An aspartate on a loop, right beside a helical patch of tryptophan, leucine and valine, marks this site on the acidic phospholipase A2 homolog of Bungarus fasciatus. The binder is a nanobody. Every structure and binding outcome here is computed rather than measured.

Target sequence: NMVQFKSMVQCTSTRPWLDYVDYGCNCDIGGTGTPLDELDRCCQTHANCYTEARKFPECAPYYKTYSYTCSGGTITCNADNDECAASVCNCDRTAALCFAGAPYNQNNFDVDLETRCQ

Starting nanobody: QLQLVESGGGLVQAGGSLRLSCTASGFTLSMGWFRQGPGKEREFVASIRWSTGSTYYADSVKGRFTISRDNAKNTLYLQMNSLKSEDTAVYYCAATILALRGPPTYESEYGYWGKGTRVTVSS

The two are predicted to dock like this:
Amino acid sequence: NMVQFKSMVQCTSTRPWLDYVDYGCNCDIGGTGTPLDELDRCCQTHANCYTEARKFPECAPYYKTYSYTCSGGTITCNADNDECAASVCNCDRTAALCFAGAPYNQNNFDVDLETRCQ
Amino acid sequence: QLQLVESGGGLVQAGGSLRLSCTASGFTLSMGWFRQGPGKEREFVASIRWSTGSTYYADSVKGRFTISRDNAKNTLYLQMNSLKSEDTAVYYCAATILALRGPPTYESEYGYWGKGTRVTVSS
């Protein structure tokens, strides 16, 4: 779920979670547009991953609780997850690692969506 | 478990002012105020986005109400000025952890709610 995703990002990144929320064109819910940079592409990939996870019956990625551990920057999606939970956990894991490896460009935080996101 | 506790409601004369407070026990992305008047549906009043500080207001309160946050106290405020009898309602604090595009003005967008605080505006 989104609380778990926040915790996962905080486990792998030194930046505050709020720095990632209103970033670029794709990091908010319902965001669209050509990604502005690598971090924005991480967000787009994450959104697309959630779209695929929703194909499982009653799978709600924002609210589905999954089982995971994070220690020393290593994220494990545990084996006791059902298909929905495993899919969502893997979406979040991939995004958290992607965020940690991407440069952060302050100029891409809180951009004017109407003019910058096509 | 995110908990929201409102305070500051009471009886006030028309034209007066009142400040509501809401303390959150944990992380939020957006917080807002809704109200439910006698015999009415609950309606949006104002919201603030934590990451950007952006504020949004219902037309009926724009210019009279101000939403704000104290980050150190994790507390949301609603300053209500020039109060009218139509402002009489139970005021609810609400929060979401979802980064929805656009202002979160619908109650279905909020997953966490306080118990409400009553405001009565006498003529």
């Amino acid at each position: 779920n989104m609380v778990q995703f926040k915790s996962m990002v905080q486990c792998t990144s030194t930046r505050p979670w709020l720095d990632y929320v209103d970033y670029g064109c794709n990091c908010d819910i319902g965001g669209t547009g050509t990604p502005l940079d690598e971090l924005d592409r991480c967000c787009q990939t994450h959104a697309n991953c959630y779209t695929e996870a929703r194909k499982f019956p009653e799978c709600a990625p924002y609210y589905k609780t999954y089982s995971y551990t994070c220690s020393g920057g290593t994220i494990t999606c545990n084996a006791d997850n059902d298909e929905c939970a495993a899919s969502v956990c893997n979406c979040d894991r991939t995004a958290a690692l992607c965020f940690a490896g991407a440069p952060y460009n302050q100029n891409n935080f809180d951009v004017d969506l109407e003019t910058r996101c096509q | 478990q995110l908990q929201l506790v409102e305070s500051g409601g009471g009886l006030v004369q028309a034209g007066g002012s009142l400040r509501l407070s809401c303390t959150a026990s944990g992380f939020t992305l957006s917080m807002g105020w809704f109200r439910q008047g006698p015999g009415k549906e609950r309606e949006f009043v104002a919201s603030i986005r934590w990451s950007t500080g952006s504020t949004y207001y219902a037309d009926s309160v724009k210019g009279r109400f101000t939403i704000s946050r104290d980050n150190a106290k994790n507390t949301l405020y609603l300053q209500m000025n020039s109060l009218k009898s139509e402002d009489t309602a139970v005021y609810y604090c609400a929060a979401t952890i979802l980064a929805l595009r656009g202002p979160p003005t619908y109650e279905s967008e909020y997953g966490y709610w306080g118990k409400g605080t009553r405001v009565t505006v006498s003529s």

Numbering runs sequentially along each chain, not by an antibody scheme. That aspartate, the target's Asp22, forms a salt bridge with the binder's Arg49 and a hydrogen bond with its Ser51. Binder Phe27 and Leu29 cover the helical patch, while binder residues 98 to 101 lie along target Asp28 and Ile29. This design begins as the current lead, and substitutions carry forward only when a variant replaces it.

The binder bearing T96D/I97E/L100I/Y110F is predicted to engage the target less tightly than the current lead does. Of the replaced residues, only Leu100 has a firm contact, with target Ile29. Added acids may suit an acidic target poorly, but without a reliable model of the complex this is conjecture.

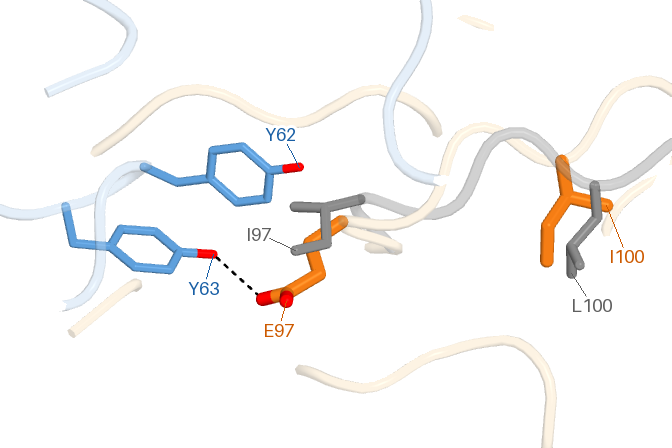
I97E/L100I near target Tyr62 and Tyr63, with the old binder overlaid on the new pose, old side chains gray, new ones orange and target residues blue. Throughout, dashed lines are the polar contacts of just the one model drawn; the description keeps to bonds found in a majority of the models.

The R49H/S51M variant is predicted to bind less avidly than the current lead. Its placement is uncertain, but both polar partners of target Asp22 are replaced: histidine is shorter than arginine and mostly neutral, and methionine lacks serine's hydroxyl.

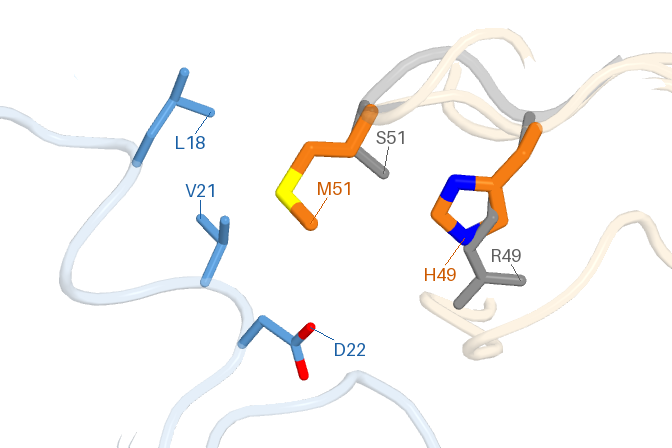
R49H/S51M near target Leu18, Val21 and Asp22, with the old binder overlaid on the new pose.

With S51A/R101T, binding is expected to decrease. In the current lead, Arg101 pairs with target Asp28 and hydrogen-bonds to the backbone of Cys25. Threonine lacks that charge and reach, and alanine offers target Asp22 no hydroxyl. Either loss could matter, though no dependable pose emerges.

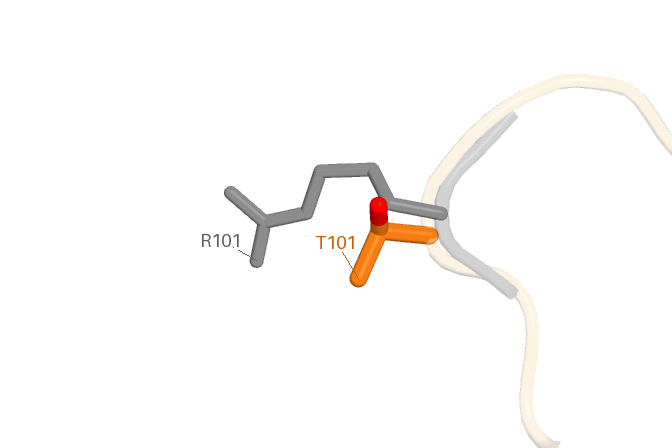
R101T, with the old binder overlaid on the new pose.

The binder bearing F27D/T52N/R101Q is predicted to engage about as tightly as the current lead, which stays. The contacts do not explain this, since the binder gives up both the ring resting on target Lys6 and Trp17 and the charge facing Asp28. With the pose unresolved, this is weak evidence that either is dispensable.

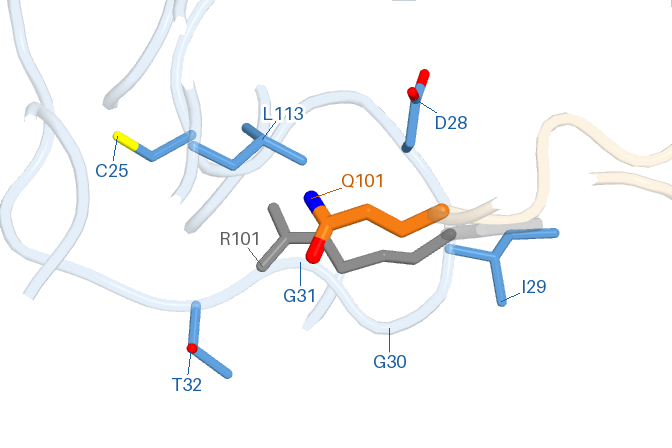
R101Q beside target Cys25, Asp28, Ile29 and Leu113.

The T28V/A99P/G111D variant is predicted to bind far more avidly, and becomes the current lead. Binder Pro99 keeps alanine's backbone hydrogen bond to target Ile29 and adds packing against Met2, Ile29 and Tyr62. Binder Asp111 gains a hydrogen bond to target Tyr63, while the new Val28 makes no lasting contact. Proline may both fill space and stiffen the loop, but its contribution is not isolated.

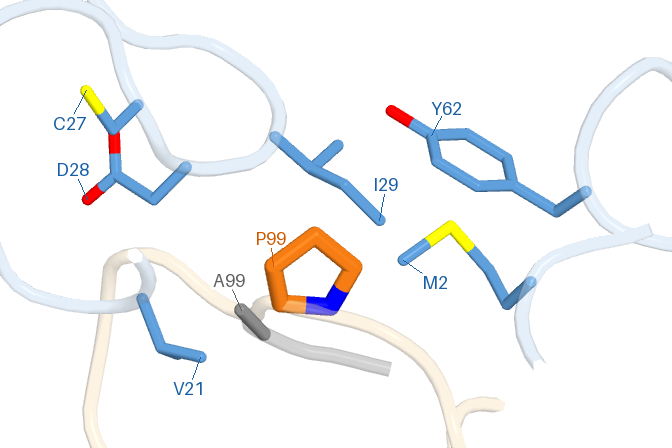
A99P among target Met2, Asp28, Ile29 and Tyr62.

With L29Y/I97V, binding is expected to fall below that of the current lead. Binder Tyr29 reaches beyond target Val21 to hydrogen-bond with Asp22, but binder Arg49 loses its salt bridge there. The new bond may displace a more valuable one.

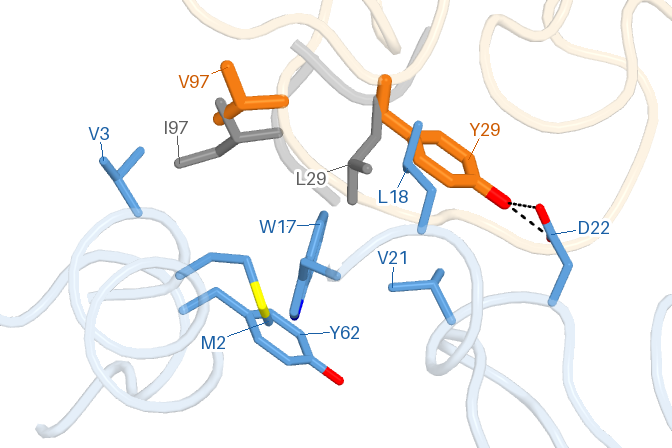
L29Y/I97V with target Val3, Leu18, Val21 and Asp22.

The binder bearing W50I/T52R is predicted to engage less tightly. Its residue 50 only grazes target Leu18 either way, and its Arg52 gains salt bridges to target Asp22 and Asp110. Meanwhile binder Arg101 switches its hydrogen bond from target Cys25 to Gly30. Such rearrangement, or the cost of stripping water from charges, may outweigh the new pairs.

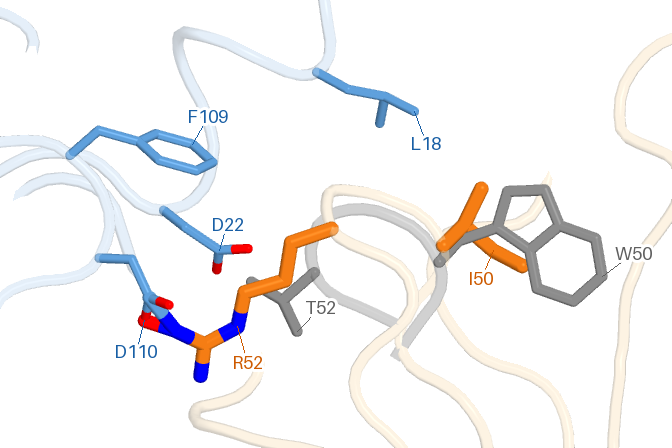
W50I/T52R with target Leu18, Asp22, Phe109 and Asp110.

The V28T/S30T/T96I/Y106D variant is predicted to bind about as well as the current lead, and is not kept. None of these positions holds a contact before or after. Reverting Val28 at no evident cost suggests that it contributes little to the earlier gain.

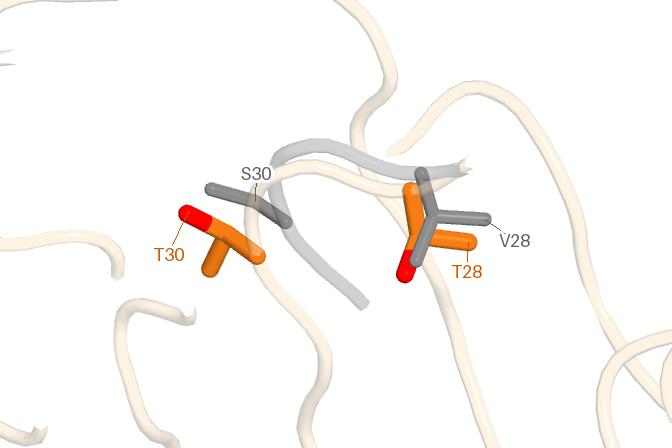
The binder substitutions V28T/S30T.

With S51Y/I97V/P99M, binding is expected to drop sharply, and the binder cannot be placed reliably. Tyrosine may crowd the space serine occupies beside target Asp22, and flexible methionine replaces the proline ring that sits against target Met2 and Ile29.

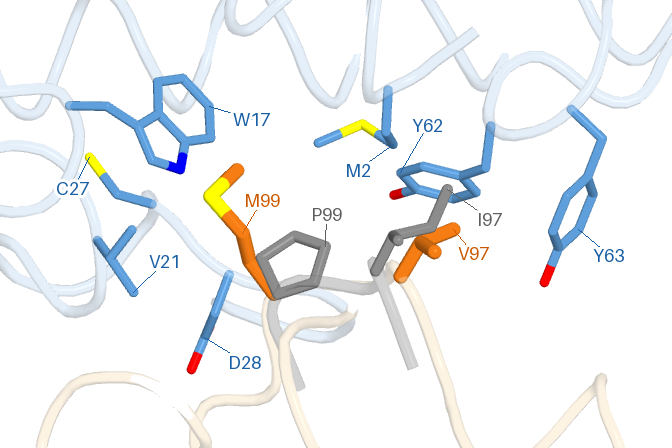
I97V/P99M near target Met2, Asp28 and Tyr62.

The binder bearing F27W/S51W/T52K/P99L is predicted to engage far less tightly than the current lead. Each substitution enlarges a residue already touching the target, most drastically the serine against target Leu18 and Val21. Overcrowding is plausible, though no trustworthy pose confirms it.

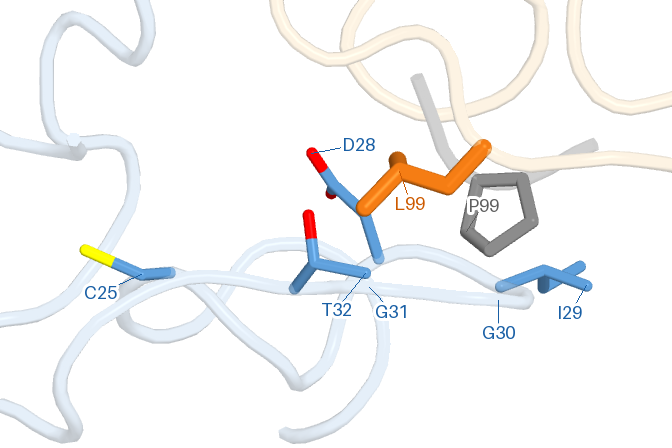
P99L near target Asp28 and Ile29, with the old binder overlaid on the new pose.

The W50L/P99A/L100R variant is computed to bind less avidly. Binder Ala99 merely brushes target Ile29, and the pose shifts. The new Arg100 takes over target Asp28, while binder Arg101 moves to target Asp22. This fits a useful role for proline, although competition between the arginines may contribute.

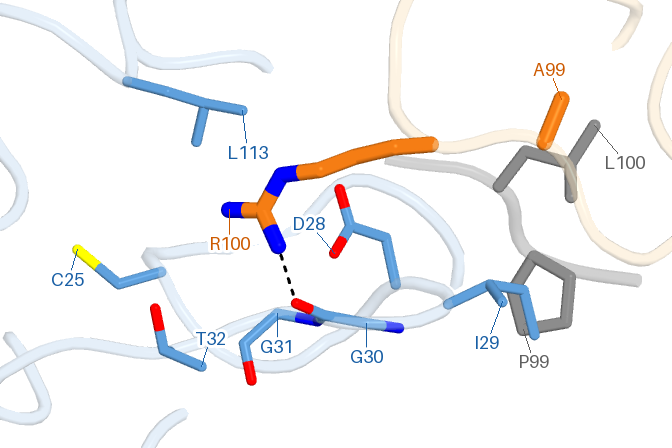
P99A/L100R beside target Asp28, Ile29, Gly30 and Gly31.

With F27D/T52I/L98W/L100H, binding is expected to decrease greatly. The new geometry is uncertain, but aspartate is a poor substitute for a ring lying on target Val3, Lys6 and Trp17. Tryptophan may also be too large for leucine's place among target Ile29, Tyr62 and Tyr63.

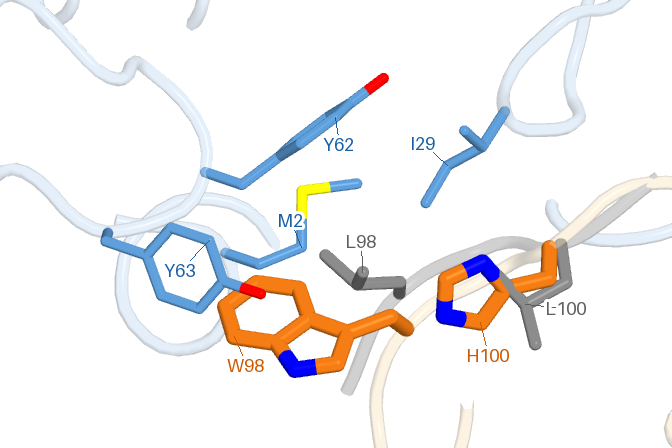
L98W/L100H near target Met2, Ile29, Tyr62 and Tyr63.

The binder bearing L29Y/W50F/D111W is predicted to engage far less tightly. Its Tyr29 again bonds to target Asp22, and its Arg49 again loses the salt bridge, strengthening the case for competition. Binder Trp111 still touches target Tyr63 but lacks the hydrogen bond that aspartate makes.

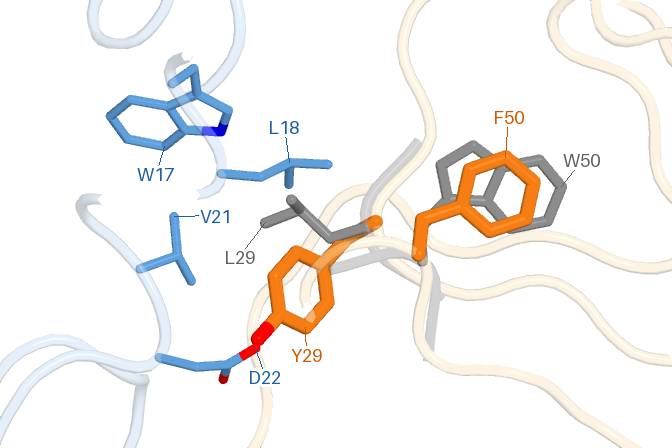
L29Y/W50F with target Trp17, Leu18, Val21 and Asp22.

The P99F/L100K/R101V variant is predicted to bind far less avidly than the current lead. It removes both the proline against target Ile29 and the arginine paired with Asp28. The neighbouring lysine apparently cannot compensate, although the new contacts are unresolved.

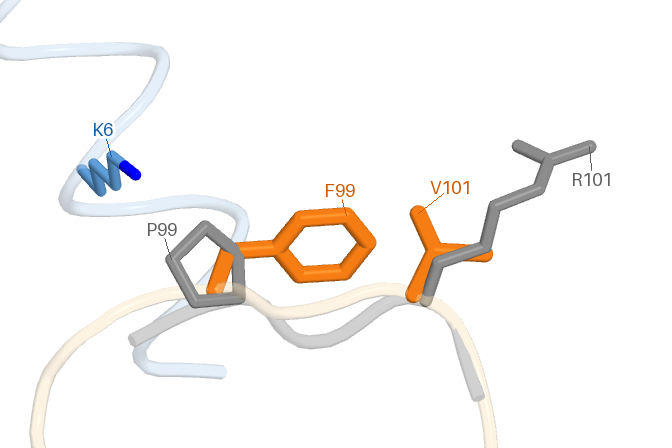
P99F/R101V near target Lys6, with the old binder overlaid on the new pose.

With W50F/S51N, binding is expected to stay level, so the current lead stands. Binder Asn51 retains the hydrogen bond to target Asp22 and adds others to the backbone of Leu18 and Val21, while binder Leu98 and Pro99 lose some packing. A modest polar side chain seems acceptable at position 51.

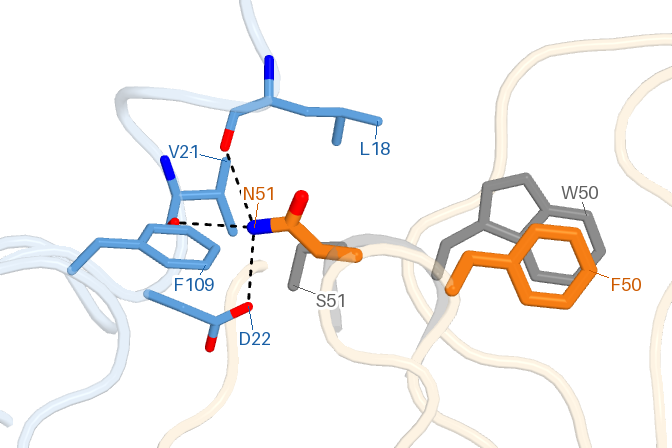
W50F/S51N with target Leu18, Val21, Asp22 and Phe109.

The binder bearing L29I/S54K is predicted to engage far more tightly, and becomes the current lead. Its Ile29 preserves leucine's contact with target Val21. Its Lys54 forms a salt bridge with target Asp110, where serine has no stable contact. Adding a charge pair while leaving the others intact is an attractive explanation, though the two substitutions are not tested separately.

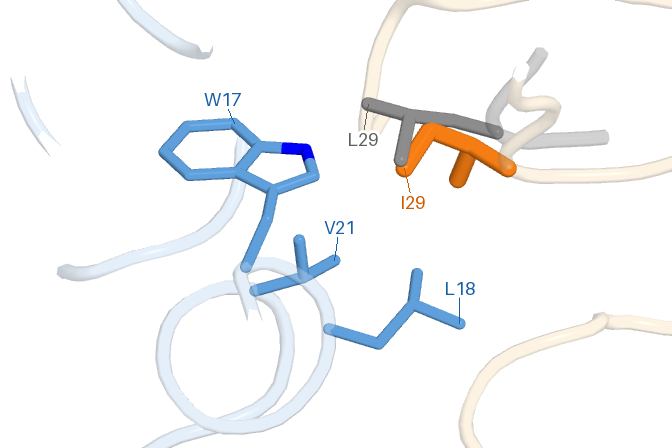
L29I beside target Trp17, Leu18 and Val21.

The S30D/T96V/P104V/Y106K variant is expected to bind slightly more avidly, and takes over as the current lead. None of these residues steadily touches the target before or after. Binder Thr52 gains contact with target Phe109, but any link to the small improvement is indirect.

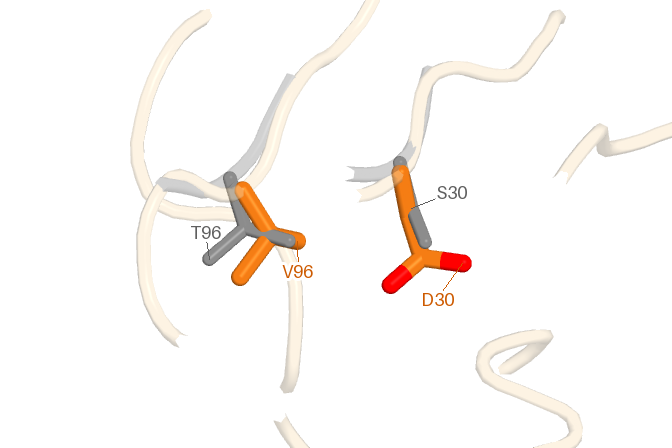
The binder substitutions S30D/T96V.

The best design overall carries T28V/L29I/S30D/S54K/T96V/A99P/P104V/Y106K/G111D. It is predicted to bind far better than the starting nanobody, through a confidently modelled interface.

Final sequence: QLQLVESGGGLVQAGGSLRLSCTASGFVIDMGWFRQGPGKEREFVASIRWSTGKTYYADSVKGRFTISRDNAKNTLYLQMNSLKSEDTAVYYCAAVILPLRGPVTKESEYDYWGKGTRVTVSS

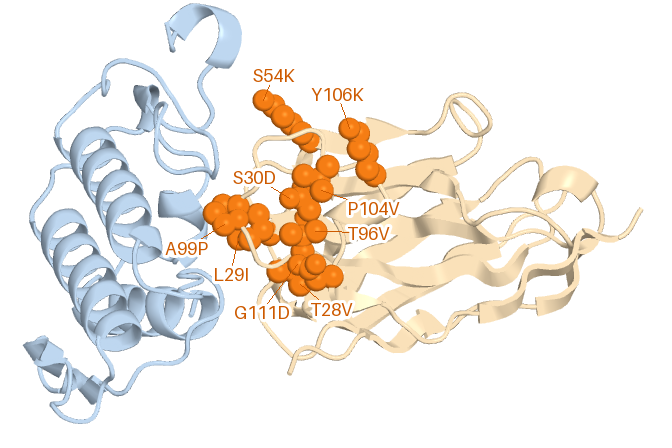
The final complex, with the target pale blue, the binder pale orange and side chains that differ from the start as orange spheres.

The predictions favor a binder that gives each of three target aspartates its own positive partner: Arg49 for Asp22, Arg101 for Asp28 and Lys54 for Asp110. Near target Asp22, they favor small polar binder residues, serine or asparagine at 51 and threonine at 52. Hydrophobic packing completes the interface, with binder Phe27 on target Trp17, an aliphatic residue at binder position 29 on target Val21, and binder Leu98 and Pro99 against target Met2 and Ile29. Backbone hydrogen bonds fasten that binder loop to target Ile29.

The predictions disfavor variants with tyrosine at binder position 29, bulky residues at 51 or any tested replacement for Pro99. Variants with extra positive charges at 52 or 100 also fare worse, even when they form new salt bridges. All of these substitutions come in combinations, but together they suggest that a charge helps most where it reaches an unpaired acid without disturbing existing contacts.